A binding site built mostly from β-strands poses a mixed chemical problem. Greasy side chains lie beside charged and polar ones, so a partner must cover the first without stranding the others. The site here, on DNA polymerase III subunit gamma/tau from Roseobacter, set leucine, valine and methionine among glutamine, arginine and acidic residues, and the binder was a nanobody. All structures and binding outcomes below were computed, not measured.

The target, possibly a single domain of the protein: MKFSTQEVMAVPIQQAFDLLTEFSELEQAARRRGAQIQRLDALDGPAVGMQWMAVFVHRNRGRRVEVLLTELIAPHVIGVDFTSQGIKGQSRVELLALSPQRTRVMVSLEMRPGTLAARLLLQSLKIAKARLTERYKARVAQYLKELELKAEWQRPGED

The starting nanobody: QVQLVESGGGLVQAGGSLRLSCAASGFTEDPINMAWYRQAPGKEREWVAAIYVSSDTTRYADSVKGRFTISRDNAKNTVYLQMNSLKPEDTAVYYCNVKAFKDLYSYSDYWGQGTQVTVSA

This is the structural model for those sequences.
Amino acid sequence: MKFSTQEVMAVPIQQAFDLLTEFSELEQAARRRGAQIQRLDALDGPAVGMQWMAVFVHRNRGRRVEVLLTELIAPHVIGVDFTSQGIKGQSRVELLALSPQRTRVMVSLEMRPGTLAARLLLQSLKIAKARLTERYKARVAQYLKELELKAEWQRPGED
Amino acid sequence: QVQLVESGGGLVQAGGSLRLSCAASGFTEDPINMAWYRQAPGKEREWVAAIYVSSDTTRYADSVKGRFTISRDNAKNTVYLQMNSLKPEDTAVYYCNVKAFKDLYSYSDYWGQGTQVTVSA
């Protein structure tokens, strides 16, 4: 099961990359949304091999997600692997400078079953793929807009 | 009680190979990842390699990529580090690390006592 979307951020490519790799800020944002999140590595700063254990609670059931940073190629590529309940997922962010102040952000997500139970689950989710695609695109667009607004707040001489 | 015992260290000449083993015993928890770290004299401990159990994915520090291979044997609860093309800068104490699920919200973090690897010029 695959999802993809793209957006344009009104920031230089290196700034877009720095914002997208502020993983401590991503951790705090997840915690504010009710996730429990822990680092499973001892790496300093952004680096391949960073790993998180995240727990989300939905309808009194906890779901654990393991996240592994697999690619970090400044300022163009950020790649992660996800694993949850026999589902293996991969997400990739690719950045392209459109101009000195504008960056195209391409985001993709792929999920594959690692168990028979996960295969049945993903097959049932295909019924709602159009709705899930719309939610995916909306979530990505919203998050990138939040980062873009943060960048405007950080610019010297801008209020 | 959980014990991690490293073995396979020793003295080897540059260009040589060693295979480290880490045997886990008393382990009732499901592992999350298994890793090797090293600490050279006068340096901070650094990550070397990891295997991530759910995905069976391996990752390596840039300094060892292409020379070292991490693997595991589920039947024996053992993790290995095959070290090829060894260099004097690989000289360090090598530590085994295992993280395992304790409950839904927490994990246990286990360390071995280390095994010395010395690479002579």

Numbering runs sequentially along each chain and follows no antibody scheme. Every change was made in the nanobody, and each variant was built on and compared with the current lead, initially the starting design.

According to the structural model, Tyr52→Lys in CDR2 decreased binding to the target. The tyrosine had lain against target Gln51 and Leu68 and hydrogen-bonded to the backbone of target Gly49. The variant could not be placed reliably. A flexible, charged chain was probably a poor substitute for a flat ring with a polar tip.

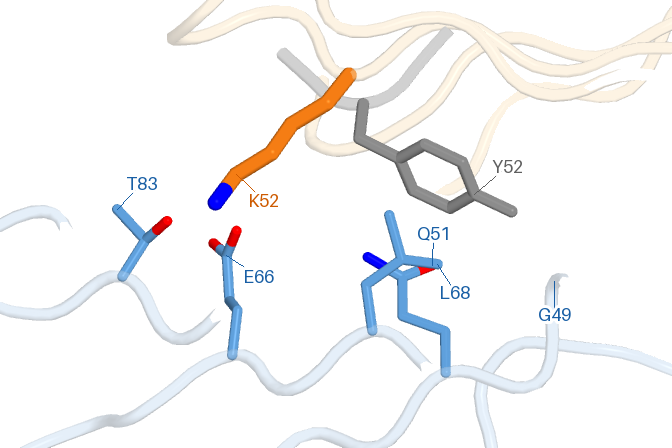
Tyr52→Lys, laid onto the earlier pose near target Gly49, Gln51 and Leu68, with the old side chain gray, the new one orange and target residues blue. These views use one predicted model apiece and draw its polar contacts as dashes; only those that persist from model to model count as bonds in the text.

Asp103→Glu in CDR3 was examined next. Predicted binding was diminished by it, and no dependable pose emerged. The aspartate had only grazed target Arg64, and glutamate kept its charge while adding a methylene, so the contacts did not explain the loss.

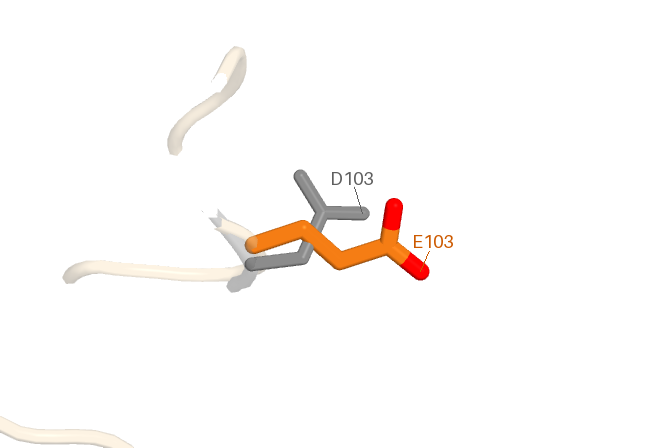
Asp103→Glu, with no target residue near enough to be drawn.

In the Phe101→Tyr variant, modelled recognition of the target was better. This CDR3 ring still rested on target Met53 and Arg64, but now also reached target Glu66 and formed a hydrogen bond with it. The added hydroxyl was the likely cause, offering the carboxylate a donor at no cost in packing. Elsewhere, a hydrogen bond to the backbone of target Leu40 passed from binder Lys99 to binder Asn33. This variant became the current lead.

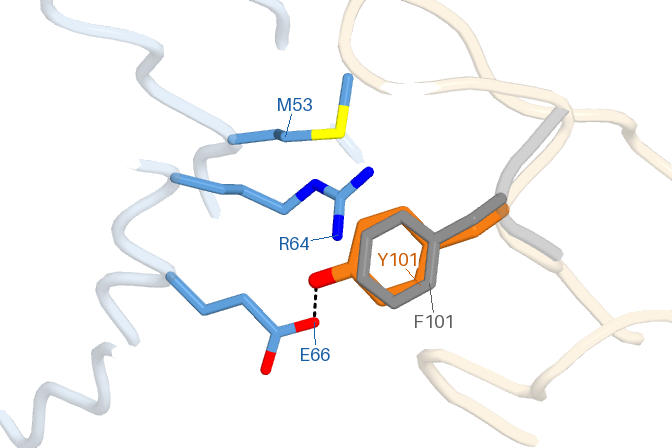
Phe101→Tyr with target Met53, Arg64 and Glu66.

According to the model, Tyr101→His with Ser106→Ala, both in CDR3, decreased binding greatly. No convincing complex was found. Histidine's smaller ring may have been unable to cover target Met53 while reaching Glu66. The serine had merely brushed target Gln38 and Met53, but its share in the loss could not be separated.

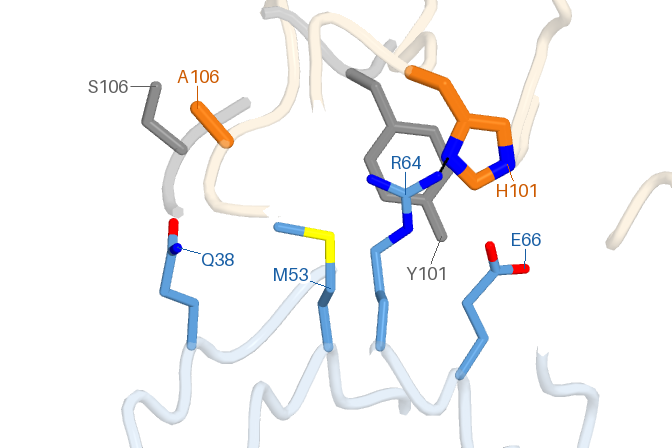
Tyr101→His and Ser106→Ala with target Gln38, Met53, Arg64 and Glu66.

Tyr52→Gly and Ser54→Asp were examined together in CDR2. Computed binding was sharply diminished, and the pose became uncertain. Glycine removed the ring that had covered target Gly49, Gln51 and Leu68. Ser54 had hydrogen-bonded to target Glu66 and touched Thr83, so aspartate would have brought one negative charge toward another. Either change could have been responsible.

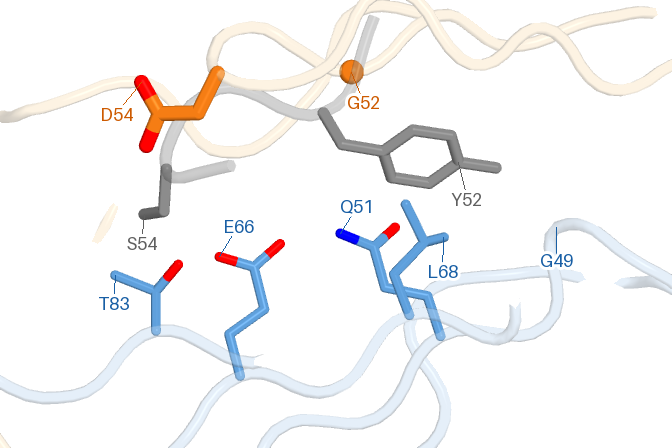
Tyr52→Gly and Ser54→Asp with target Gly49, Gln51, Glu66, Leu68 and Thr83.

In the Tyr52→Phe variant, predicted recognition was much poorer. Only a hydroxyl had been removed, yet the nanobody no longer settled into a well-defined position. This suggested that a ring against target Gln51 and Leu68 was insufficient, and that the polar tip mattered, perhaps through the hydrogen bond to the Gly49 backbone.

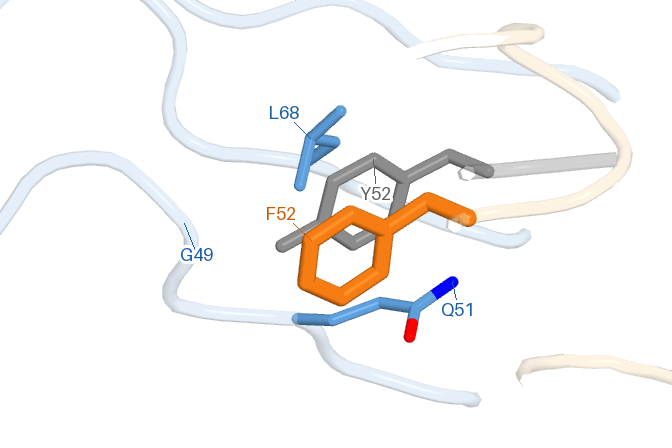
Tyr52→Phe with target Gly49, Gln51 and Leu68.

By the model's account, Tyr52→Leu with Tyr101→Arg decreased binding steeply. Again there was no reliable pose. Leucine could not reproduce the hydrogen bond to target Gly49. Arginine might have paired with target Glu66, but it also brought positive charge to where a ring had rested on target Arg64. The two effects could not be told apart.

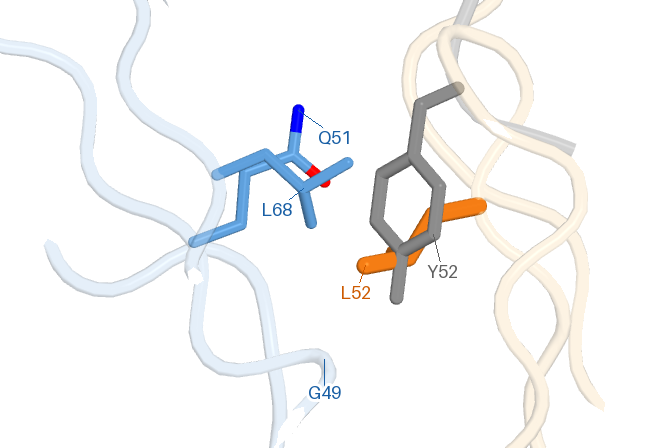
Tyr52→Leu with target Gly49, Gln51 and Leu68.

Arg59→Tyr in CDR2 was then examined. Expected binding was greatly diminished, with no trustworthy placement. In the current lead the arginine packed on target Val48, which hardly explained so large an effect. In the starting design, however, it had touched target Thr70 and formed a salt bridge with Asp81, so a long cationic chain may have suited this edge of the site.

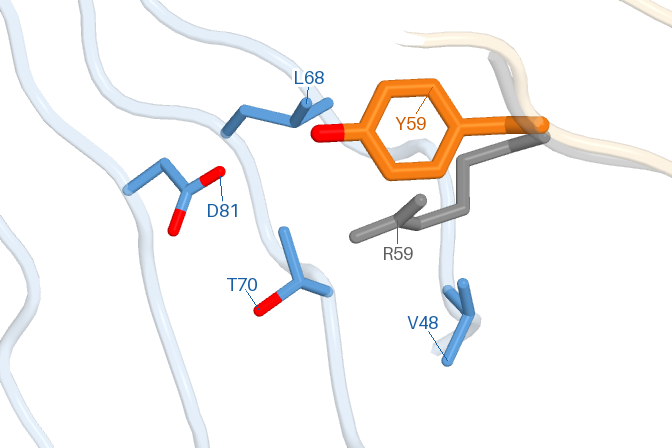
Arg59→Tyr, laid onto the earlier pose near target Val48, Leu68, Thr70 and Asp81.

In the Tyr107→Ile variant, computed recognition was far poorer. This CDR3 tyrosine had leaned on target Leu40 and hydrogen-bonded to the backbone of Arg39, whereas the variant yielded no clear binding arrangement. Isoleucine is hydrophobic too, but being short and β-branched, it probably lacked the ring's reach as well as its hydroxyl.

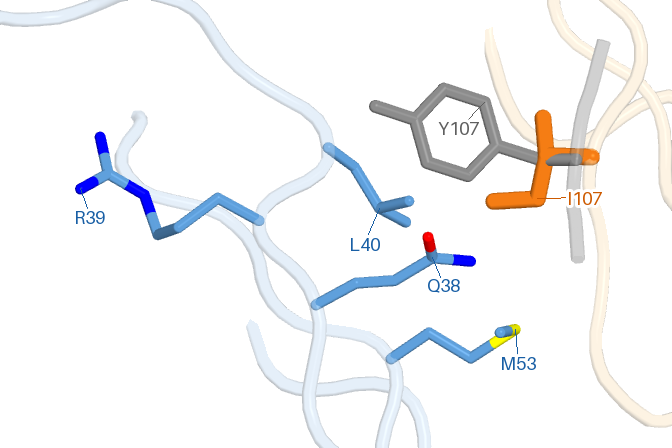
Tyr107→Ile with target Gln38, Arg39, Leu40 and Met53.

According to the structural model, Ser54→Lys with Ser106→Asn increased binding. Lysine kept the contact with target Thr83 and replaced the hydrogen bond to Glu66 with a salt bridge, though it approached the like charge of target Arg64. Asn106 only skimmed target Met53. Binder Glu29 gained a salt bridge to Arg64 and binder Thr57 met target Leu68, while binder Ile32 and Trp47 lost their packing. The new charge pairs were a plausible explanation, but neither change was tested alone. Both were carried into the current lead.

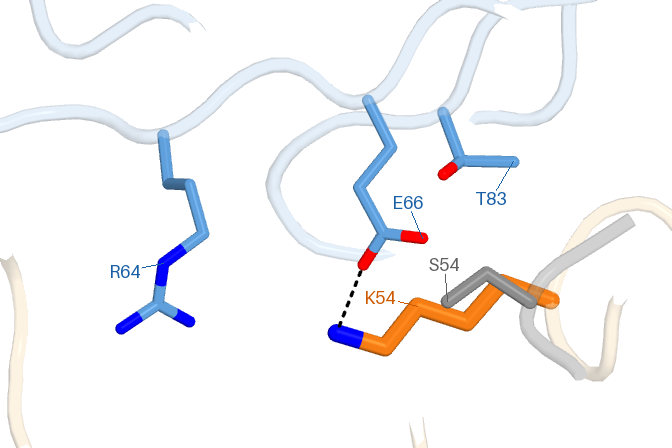
Ser54→Lys with target Arg64, Glu66 and Thr83.

Leu104→Ile in CDR3 was examined on this background. Predicted binding was diminished by it. The backbone hydrogen bond to target Arg64 and the contact with Gly62 survived, but packing against Val55 and Arg64 disappeared. Since the two residues are isomers, shape was the likely reason: leucine branches farther from the backbone and carries its bulk outward.

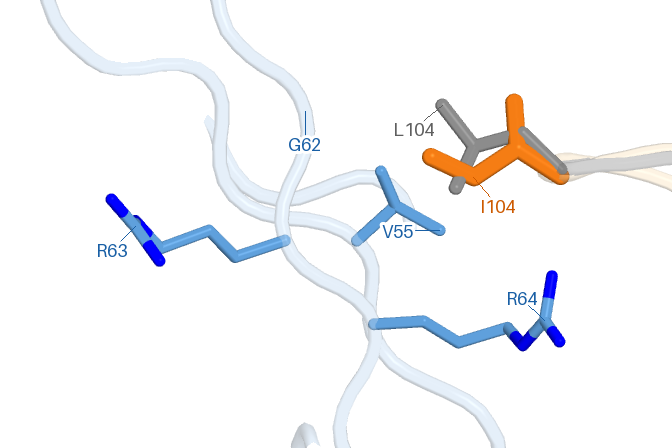
Leu104→Ile with target Val55, Gly62, Arg63 and Arg64.

In the Ser55→Phe variant, modelled recognition was better. This CDR2 serine had scarcely reached target Leu68, Asp81 and Thr83. The ring packed against these and extended to Glu66, Val67 and Phe82, although binder Thr57 lost touch with Leu68. A larger nonpolar group apparently buried surface that serine had left open, and the variant became the current lead.

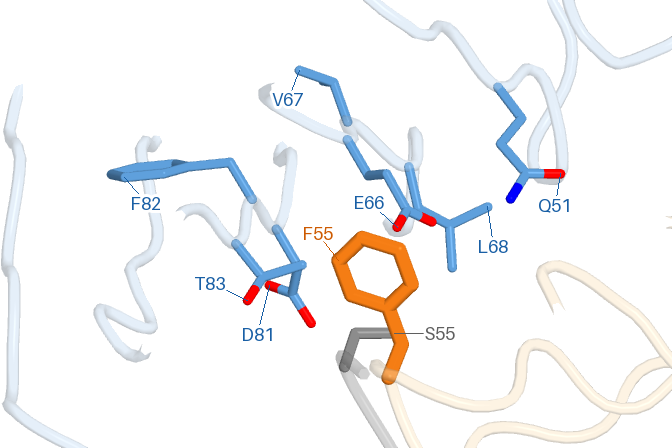
Ser55→Phe with target Gln51, Glu66, Val67, Leu68, Asp81, Phe82 and Thr83.

In the model, Tyr101→Leu with Tyr107→Phe decreased binding. Leu101 kept target Arg64 but lost Met53 and the hydrogen bond to Glu66. Phe107 packed on target Gln38, Leu40 and Met53, but gave up the hydrogen bond to the Arg39 backbone. The salt bridges of binder Glu29 and Lys54 also vanished. New packing by binder Ile32, Tyr37 and Trp47 seemingly failed to repay these losses, which could not be assigned to either change alone.

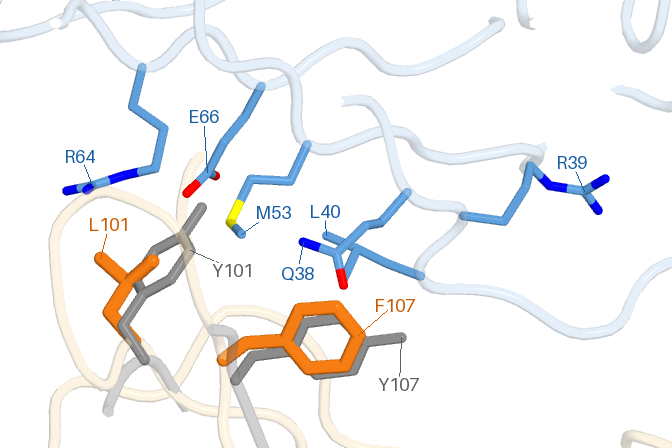
Tyr101→Leu and Tyr107→Phe with target Gln38, Arg39, Leu40, Met53, Arg64 and Glu66.

Ser108→Ala in CDR3 was also examined. Computed binding was essentially unaffected by it. Neither residue made lasting contact with the target, so the hydroxyl had no evident role at the interface. The current lead was retained.

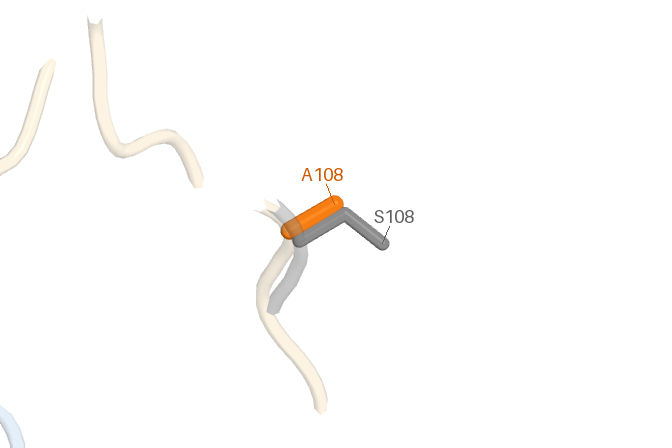
Ser108→Ala, with no target residue within drawing range.

In the Glu29→Asp variant, predicted recognition was intact, at about the same level. The shorter CDR1 side chain lost the salt bridge to target Arg64 and found no other steady partner. That ion pair therefore seemed to contribute little, as is common where water competes for the charges. Glutamate stayed in the current lead.

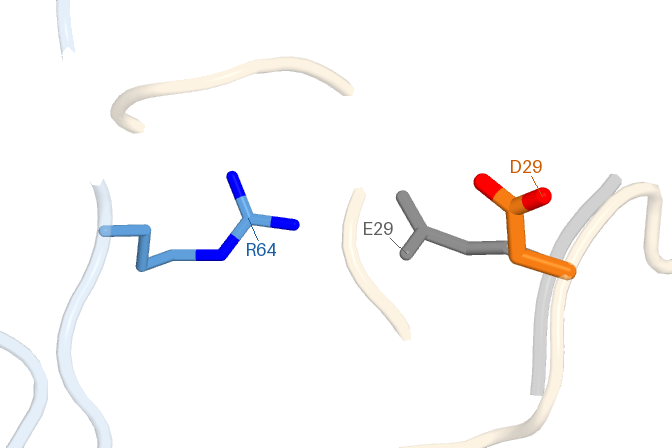
Glu29→Asp with target Arg64.

According to the structural model, Asn33→Pro in CDR1 decreased binding severely. Asparagine had hydrogen-bonded to target Gln51, which proline only brushed, and added packing by binder Ile32 and Lys54 did not compensate. The lost amide was a likely cause, although proline may also have strained the backbone.

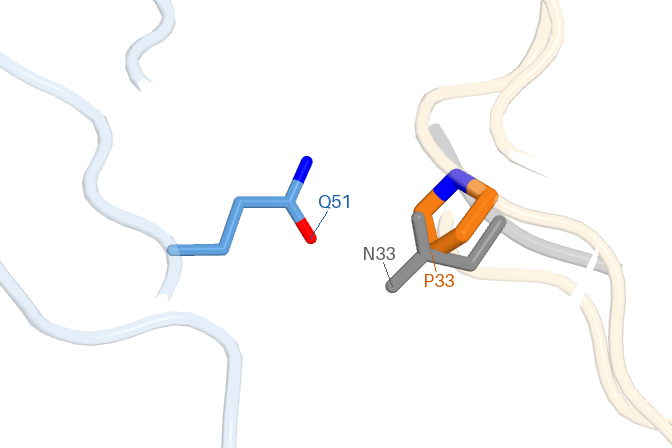
Asn33→Pro with target Gln51.

Phe55→Leu and Asn106→Ser were examined as a pair. Predicted binding was enhanced by them. Leucine kept target Leu68, Asp81, Phe82 and Thr83 while releasing Glu66 and Val67. The restored serine lightly touched target Met53, where asparagine by then had no steady contact. Binder Ile32 regained target Leu40, but the salt bridge from binder Lys54 and the hydrogen bond from binder Tyr107 were lost. Leucine may have fitted more comfortably than the ring, but the contacts did not clearly explain the gain or which change produced it. Both were kept.

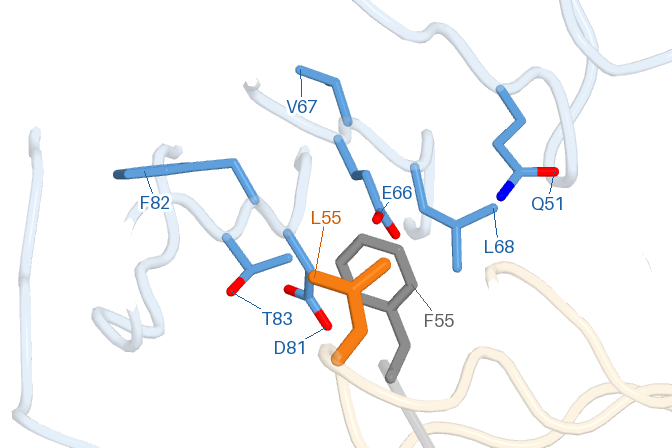
Phe55→Leu with target Gln51, Glu66, Val67, Leu68, Asp81, Phe82 and Thr83.

This variant was the best overall. It differed from the start by Ser54→Lys, Ser55→Leu and Phe101→Tyr, and was predicted to bind far better, with a confidently modelled interface.

Its sequence: QVQLVESGGGLVQAGGSLRLSCAASGFTEDPINMAWYRQAPGKEREWVAAIYVKLDTTRYADSVKGRFTISRDNAKNTVYLQMNSLKPEDTAVYYCNVKAYKDLYSYSDYWGQGTQVTVSA

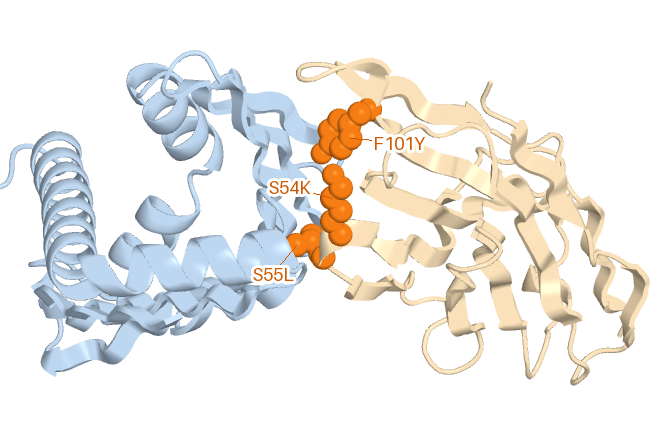
The final complex, with the target pale blue, the binder pale orange and side chains that differ from the start as orange spheres.

For this target, the predictions favored close packing across the strands, supported by well-placed polar groups. In CDR3 they favored Tyr101, which covered target Met53 and Arg64 and bonded to Glu66, along with Leu104 against target Val55 and Tyr107 on target Leu40. Binder Tyr105, never varied, added packing on target Gln36 and Val55. In CDR2 they favored Tyr52 over target Gln51 and Leu68, a sizeable hydrophobic residue at position 55 near target Leu68 and Phe82, and Arg59 beside target Val48. In CDR1 they favored Asn33 as a hydrogen-bond partner for target Gln51.

The case for binder Lys54 was less certain, since it arrived with another change and its salt bridge did not last, while positions 29 and 108 tolerated conservative changes. The predictions argued against β-branched replacements at binder positions 104 and 107, proline at 33, and lengthening Asp103. They also disfavored every replacement tried for Tyr52, even phenylalanine, although its hydrogen bond to target Gly49 was not evident in the final model.